# A minibinder against Porphyromonas 5-formyltetrahydrofolate cyclo-ligase

The target was 5-formyltetrahydrofolate cyclo-ligase from Porphyromonas: MKIAERAFELLRVEEATNVALFLSMPDEVETSYLIQMLGKQGRHTLLVPRVEDEQTIRFYKLQNPQDYQLSGYGILEPKDDVSKALVPEVMIVPGVAFDACGGRVGRGKGYYDRYFELHHDVIRKKIAIGYQLQVMEEPLPMEPFDERMDALVTEEKTYWF

The starting design was a 63-residue minibinder: MLESLKDVEILSEQPVILRFGSEREIPVRLAEVRDRETGDLYEVIYRMVEGDPVILQQEELPQ

A model of the two together, with the target as the first chain:
């Protein structure tokens, strides 16, 4: 809840139209409250990632039910239509580890880093969210092409880089 | 739109898996609800977070 409140405060005054976040897996920071708060505010188009292949993610509207289909086996998923993908201006970004200089390390597949590079013309702000225990005092061992975050929100504080 | 699920009548609901490609599957609930204050109908995707029903997606349904 504190992470969602801090992240919401950063986003509620943003003039961006397209904002990306993610639906949390069990080992990620819980984003459901943030999604609900931003949905109530209604100022942004909320986008979530879909893994398209081993190298590619794309972002799709979360809150547009016409873009989703329900199977008879209880699977609800975006319709397979890449023309519906949008590029976010502001991104809430997950990570495994962070440092005090805007460094972020993901799960090793590089989806977000390739996405940042591909869309650097559109993406204006990258806000990582994590737990304070994931923040290293020492600089992370980052790849040359890894993008740095603009901010990091934890349950204890907001970092600006 | 709905502010929360605290003042609704749940007309039906079922568990579903919200899937975003091969690596992201999120257990959620799909529900049809009626806002008790307005009578408006909605289809809602929500999940339980620490006992709270939290709305992820909603659509007002025609009556």
């Amino acid at each position: 809840m504190k992470i969602a409140e801090r992240a919401f405060e950063l986003l509620r005054v943003e003039e961006a139209t397209n904002v990306a976040l993610f639906l949390s897996m069990p080992d990620e920071v819980e984003t459901s409250y943030l999604i609900q708060m931003l949905g109530k505010q209604g100022r942004h188009t909320l986008l979530v990632p879909r893994v398209e292949d081993e190298q590619t993610i794309r972002f799709y509207k979360l809150q547009n039910p016409q873009d989703y289909q329900l199977s008879g086996y209880g699977i609800l998923e975006p319709k397979d239509d890449v023309s519906k993908a949008l590029v976010p201006e502001v991104m809430i970004v997950p990570g495994v580890a962070f440092d005090a200089c805007g460094g972020r390390v993901g799960r090793g597949k590089g989806y977000y880093d390739r996405y940042f590079e591909l869309h650097h013309d559109v993406i204006r702000k990258k806000i990582a969210i994590g737990y304070q225990l994931q923040v290293m005092e020492e600089p992370l061992p980052m790849e040359p092409f890894d993008e740095r975050m603009d901010a990091l929100v934890t349950e204890e504080k907001t970092y600006w880089f | 739109m709905l502010e929360s699920l605290k003042d609704v009548e749940i007309l039906s609901e079922q568990p579903v898996i919200l899937r975003f490609g091969s690596e992201r599957e999120i257990p959620v609930r799909l529900a049809e609800v009626r806002d008790r204050e307005t009578g408006d109908l909605y289809e809602v995707i929500y999940r339980m977070v620490e006992g709270d029903p939290v709305i992820l997606q909603q659509e007002e349904l025609p009556q």

At one side of the site, the binder's first strand paired with the backbone of target G74 and L76. The following loop reached toward the charged target residues E28, R50 and K109. The third and fourth strands lay against the target helix bearing S32, Y33 and Q36, and extended to target P65.

All structures and binding outcomes here were computed by a structure prediction model, and none was measured experimentally. Each variant was built on the running best and compared with it, and its mutations were carried forward only where stated.

## The first strand and the loop after it

The first variant changed F to T at position 20 and R to Q at position 24, both in the loop. F20 had rested against target L23, V48, R50, Y68 and P78 and paired with the backbone of V51. R24 had touched target L23 and M25 and formed a salt bridge with E28. The pair was predicted to be tolerated. T20 made a backbone hydrogen bond to target R50 and Q24 kept only the M25 contact, suggesting that neither the ring nor the salt bridge was essential.

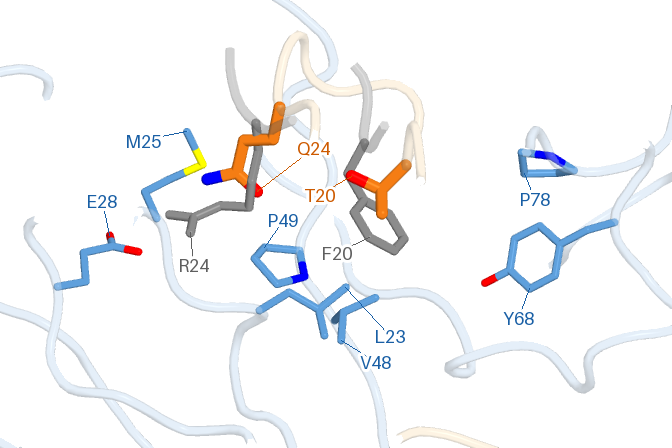
F to T at position 20 and R to Q at position 24 near target L23, E28 and Y68, with old side chains gray, new ones orange and target residues blue. The close-ups each come from a single predicted structure, whose polar contacts are dashed; a bond that most other predictions lack is treated as absent in the text.

Next came R to L at position 24, removing the same salt bridge, and D to F at position 52, where the fourth-strand aspartate had hydrogen-bonded to target Y33. The result was a predicted loss. L24 lay against target P49, R50 and V51, while F52 only grazed Y33. Since R24 had already been replaced without evident cost, the missing bond to target Y33 was a plausible cause, though it was not isolated.

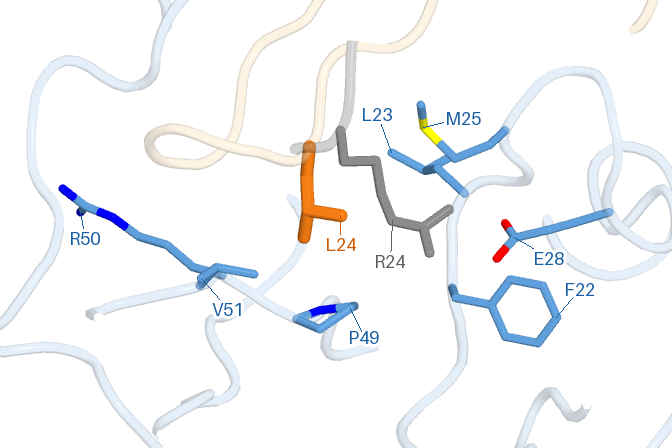
R to L at position 24, with target M25, E28, P49, R50 and V51.

Another variant combined M to Y at position 1, I to F at position 17, L to F at position 18 and V to R at position 49. M1 had brushed target G39 and K40, I17 and L18 had covered target L23, Y68, I75 and L76, and third-strand V49 had met target E30 and Y33. This was predicted to be severely damaging. The binder could not be placed reliably, so crowding of the first strand by two rings remained a conjecture.

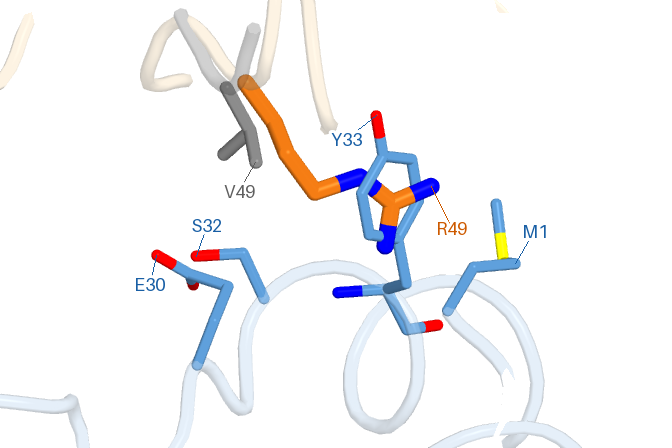
V to R at position 49, overlaid on the earlier pose beside target E30, S32 and Y33.

L to N at position 18 was then paired with R to K at position 19. L18 had sat among target L23, Y68 and L76, while R19 had touched I75 and E77 and bonded to the L76 backbone. This variant was expected to be a much weaker binder. N18 scarcely reached target L23, K19 kept only I75, and the backbone bonds to target L76 and V51 disappeared. A polar amide probably suited this hydrophobic patch poorly, although the lysine may have contributed.

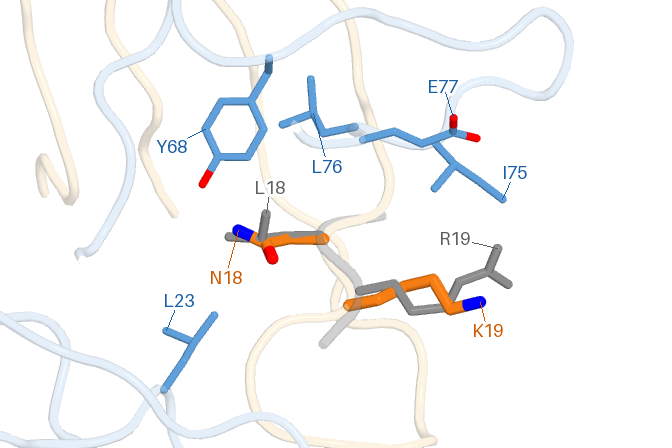
L to N at position 18 and R to K at position 19, with target L23, Y68, I75 and L76.

The next mutations were E to Y at position 3, F to L at position 20, R to S at position 47 and V to A at position 49. The E3 backbone had bonded to target K40, and third-strand R47 to target S24, E30 and S32; F20 and V49 had the contacts already described. The set was predicted to be tolerated. Y3 leaned on target K40, L20 kept R50, V51 and P78, S47 kept S32, and A49 preserved the valine's contacts. Smaller side chains apparently sufficed at the last three positions.

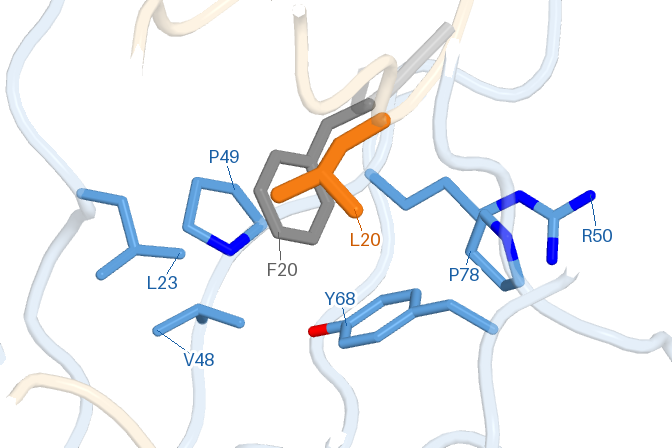
F to L at position 20, with target L23, R50, Y68 and P78.

## The fourth strand and the polar rim

One variant changed E to D at position 3, beside target K40, and Q to S at position 57. On the fourth strand, Q57 had hydrogen-bonded to the backbone of target L62 and touched P65. The pair was predicted to be advantageous and became the running best. D3 rested on target K40, while S57 kept its hydrogen bond and fitted against L62, Q63 and P65. Binder E43 and I45 also reached target P65, and E43 bonded to Q66. The shorter serine may have let the sheet settle closer, though its effect was not isolated.

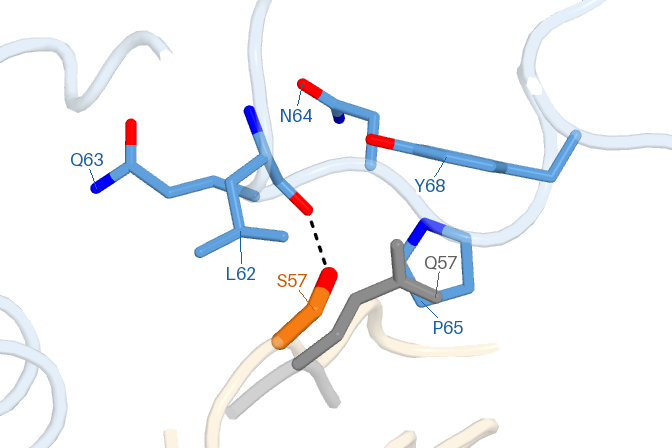
Q to S at position 57, with target L62, Q63 and P65.

R to P at position 19 came with R to K at position 47. In the running best, R19 had formed a salt bridge with target E77 and a backbone bond with L76, and R47 had engaged target E30 and S32. Neither gain nor loss was predicted. P19, lacking a backbone NH, touched only target I75, and K47 kept just the E30 salt bridge. The lost polar contacts seemed to contribute little on balance.

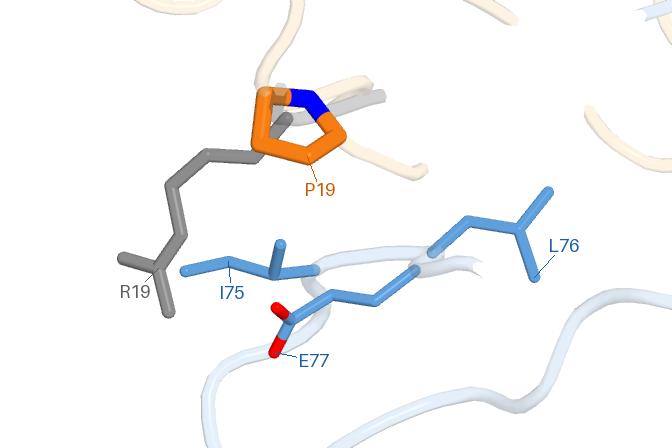
R to P at position 19, with target I75, L76 and E77.

The following variant changed E to T at position 23 and S to N at position 57. E23 had formed a salt bridge with target K109 and touched Y111, while S57 had bonded to target L62. A weaker binder was expected. T23 merely brushed target V51, and N57 moved its hydrogen bond to the Q63 backbone. Either the shorter reach at position 23 or the added bulk at position 57 could have been responsible.

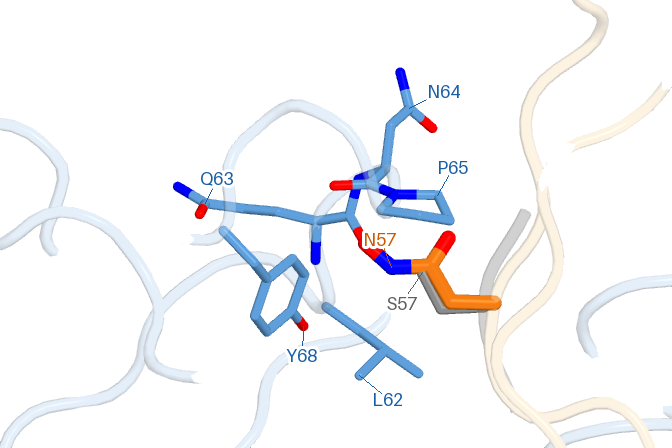
S to N at position 57, with target L62, Q63, N64 and P65.

R to P at position 19 returned alongside I to V at position 26, I to F at position 55 and E to Q at position 59. The old residues had contacted, respectively, target I75 to E77, L23, Q36, and N64 to Q66. The combination was predicted to be damaging. P19 touched target R50 and I75, the other three kept their partners, and binder V49 lost its backbone bond to target Y33. These contacts did not clearly explain the result.

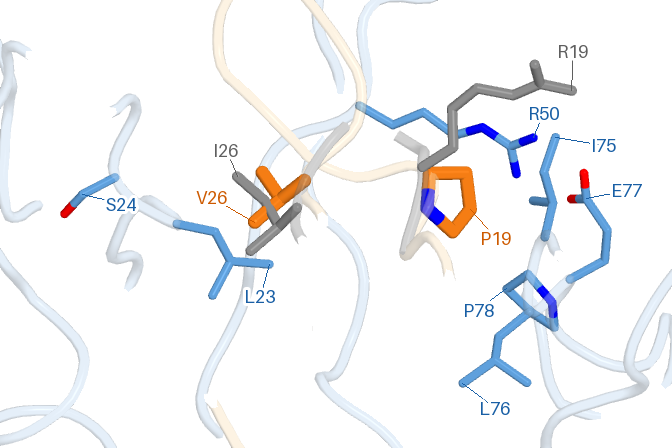
R to P at position 19 and I to V at position 26, with target L23, R50 and I75.

## The loop and the helix-facing sheet

A further variant changed F to Q at position 20, R to N at position 47, V to K at position 49 and V to H at position 54. F20 had occupied the patch around target P49 and Y68, and the others had together covered target E30, S32, Y33 and Q36. This gave a predicted loss. Q20 made only a backbone bond to target V51, and N47 nearly lost contact. K49 gained a salt bridge to target E30 and H54 a hydrogen bond to S32, but these perhaps failed to repay the cost of burying polar groups.

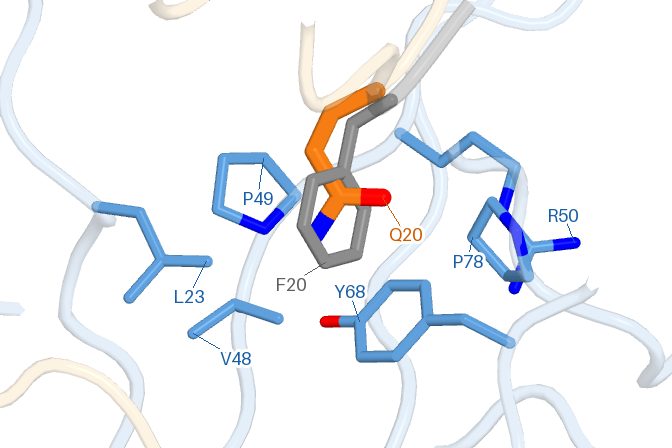
F to Q at position 20, with target L23, P49, Y68 and P78.

D to G at position 3 and R to V at position 19 removed side chains that had met target K40 and E77. Together they were predicted to be tolerated. G3 made little contact, while V19 retained target I75 and the backbone bond to L76. Neither charge appeared necessary.

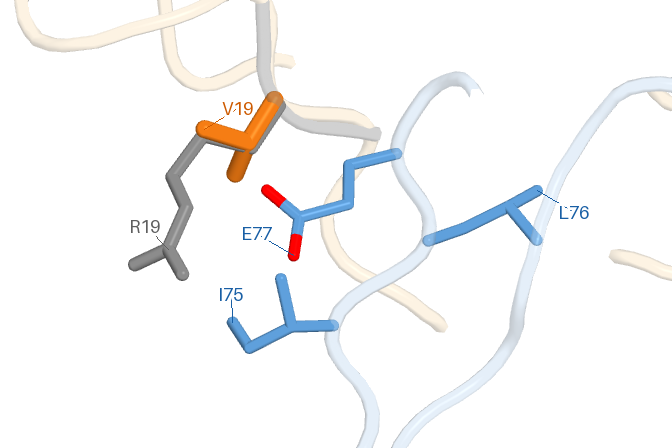
R to V at position 19, with target I75, L76 and E77.

Then came D to N at position 7, R to P at position 19, F to G at position 20 and R to K at position 47. D7 had no lasting contact, F20 had filled its patch, and the arginines had formed salt bridges with target E77 and E30. The variant was expected to be a stronger binder, and all four mutations were carried forward. N7 stayed clear of the target, P19 touched target I75, G20 skimmed L23 and P49, and K47 paired with E30. Because P19 and K47 together had been neutral, the difference pointed to G20 or N7. Glycine may have relaxed the loop beside the proline, but the contacts alone offered no explanation.

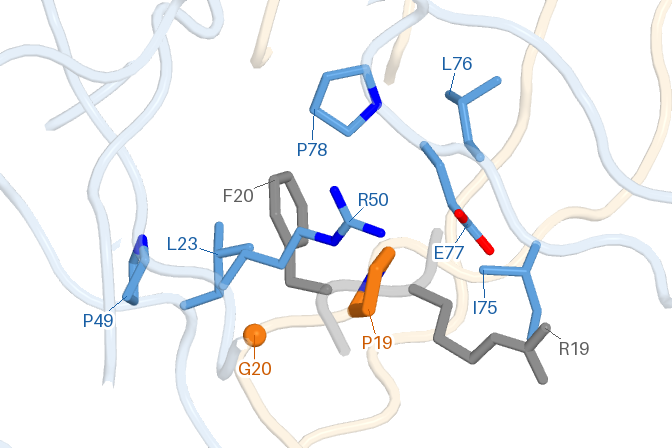
F to G at position 20 and R to P at position 19, with target L23, P49 and I75.

## The margins of the interface

L to I at position 41 and E to K at position 60 altered third- and fourth-strand residues that had no persistent contact with the target. The pair was predicted to be tolerated. Neither new residue engaged the target, which probably explained the lack of change.

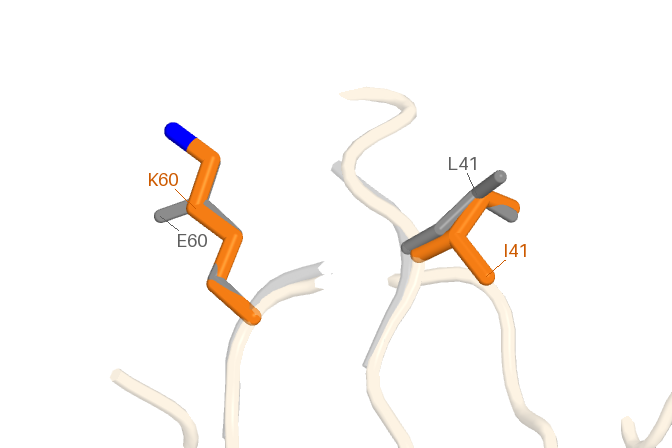
L to I at position 41 and E to K at position 60, with no target residue near enough to draw.

L to I at position 41 was tried again with E to G at position 25, a loop residue that had likewise lacked a steady partner. This brought a predicted gain, and both entered the running best. Neither residue made steady contact, but binder L18 regained target Y68 and P19 added R50 and L76. Binder R24 lost its bonds to target L23 and E28 but escaped the like charge of R107. As I41 had appeared in a neutral variant, G25 was the likelier cause, perhaps by letting the loop rearrange.

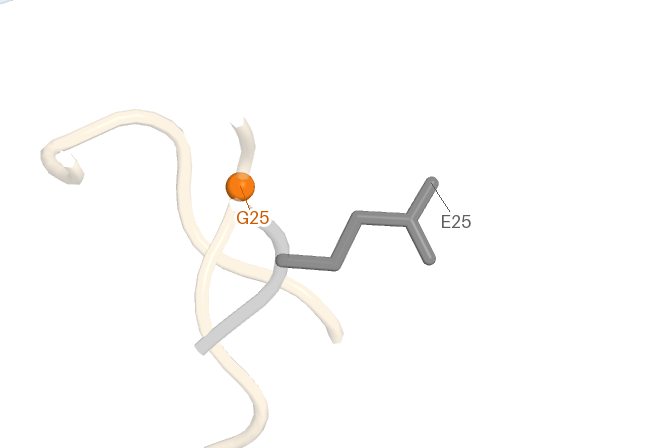
E to G at position 25, with no target residue near enough to draw.

## The loop tip and the face of the sheet

The next variant changed S to D at position 22 and K to R at position 47. S22 had hydrogen-bonded to target E28 and touched Y112, while K47 had bonded to target S24 and E30. It was predicted to be damaging. R47 reproduced the lysine's contacts, but D22 touched only target M25, and binder G20 lost the backbone bonds it had by then formed with target L23 and P49. Repulsion between the aspartate and target E28 plausibly displaced the loop.

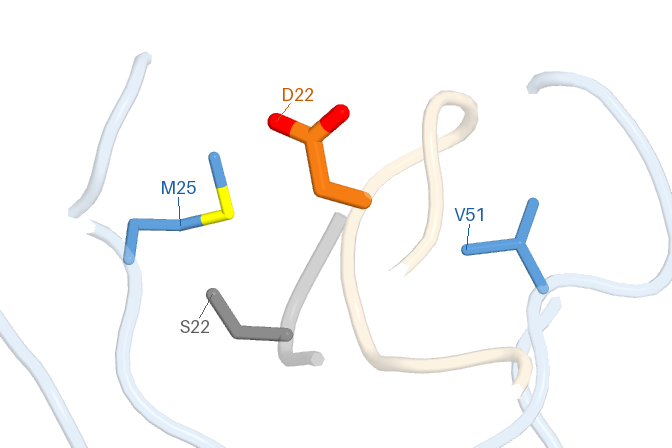
S to D at position 22 near target M25 and V51, with the old binder overlaid on the new pose.

I to K at position 26 accompanied V to D at position 54. Second-strand I26 had lain against target L23 and M25, and V54 against target S32, Y33 and Q36. The predicted loss was large, and no dependable binding arrangement emerged. Either mutation could have forced a charge into a closely packed surface.

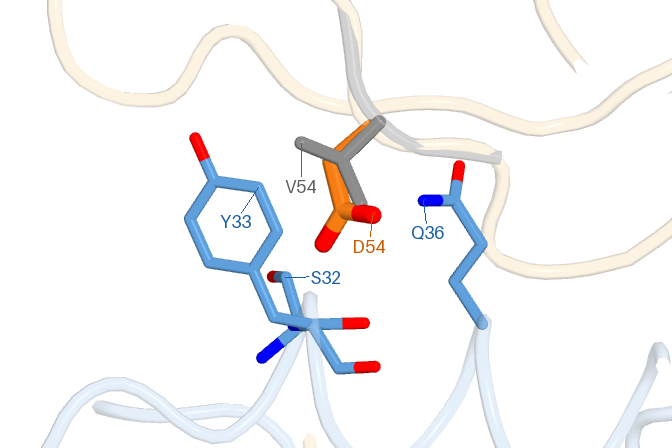
V to D at position 54, overlaid on the earlier pose beside target S32, Y33 and Q36.

Q to L at position 14 was combined with L to M at position 56. First-strand Q14 had only grazed target L70, whereas L56 had nestled among target L23, S32 and I35. A far weaker binder was expected, and its placement was uncertain. Methionine may have fitted poorly where branched leucine had sat, though an effect of L14 could not be excluded.

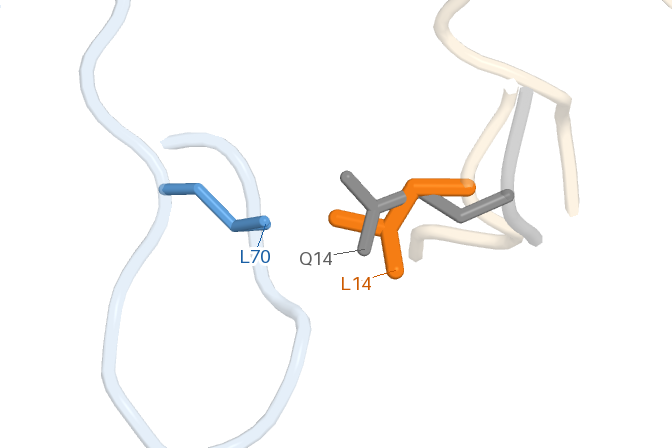
Q to L at position 14, overlaid on the earlier pose beside target L70.

## The whole interface

The overall best was the variant that added G25 and I41 to the inherited D3, N7, P19, G20, K47 and S57. It had a confidently modelled interface and was expected to be a much stronger binder than the starting design.

Its sequence was: MLDSLKNVEILSEQPVILPGGSERGIPVRLAEVRDRETGDIYEVIYKMVEGDPVILSQEELPQ

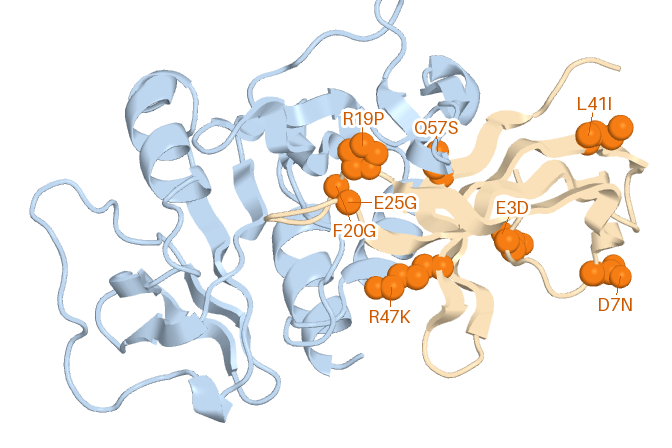
The final complex, with the target pale blue, the binder pale orange and side chains that differ from the start as orange spheres.

The predictions favored a binder whose I17 backbone paired with target G74 and L76, with branched hydrophobic residues at positions 18, 26 and 56 around target L23 and a valine at position 54 against the helix. Around this center they favored a small serine at position 57 beside target L62, a neutral hydrogen-bond donor at position 22 for target E28, and retention of binder E23 and D52. Lysine or arginine at position 47 could pair with target E30, while positions 3 and 19 accepted varied side chains. In the loop, glycines at positions 20 and 25 accompanied predicted gains, suggesting that backbone freedom mattered more there than bulk.

The predictions disfavored variants with polar or charged residues at positions 18, 26 or 54, aromatic rings at positions 17 and 18, an acid at position 22 or methionine at position 56. Each of these came with other mutations, so the individual cautions remained inferences.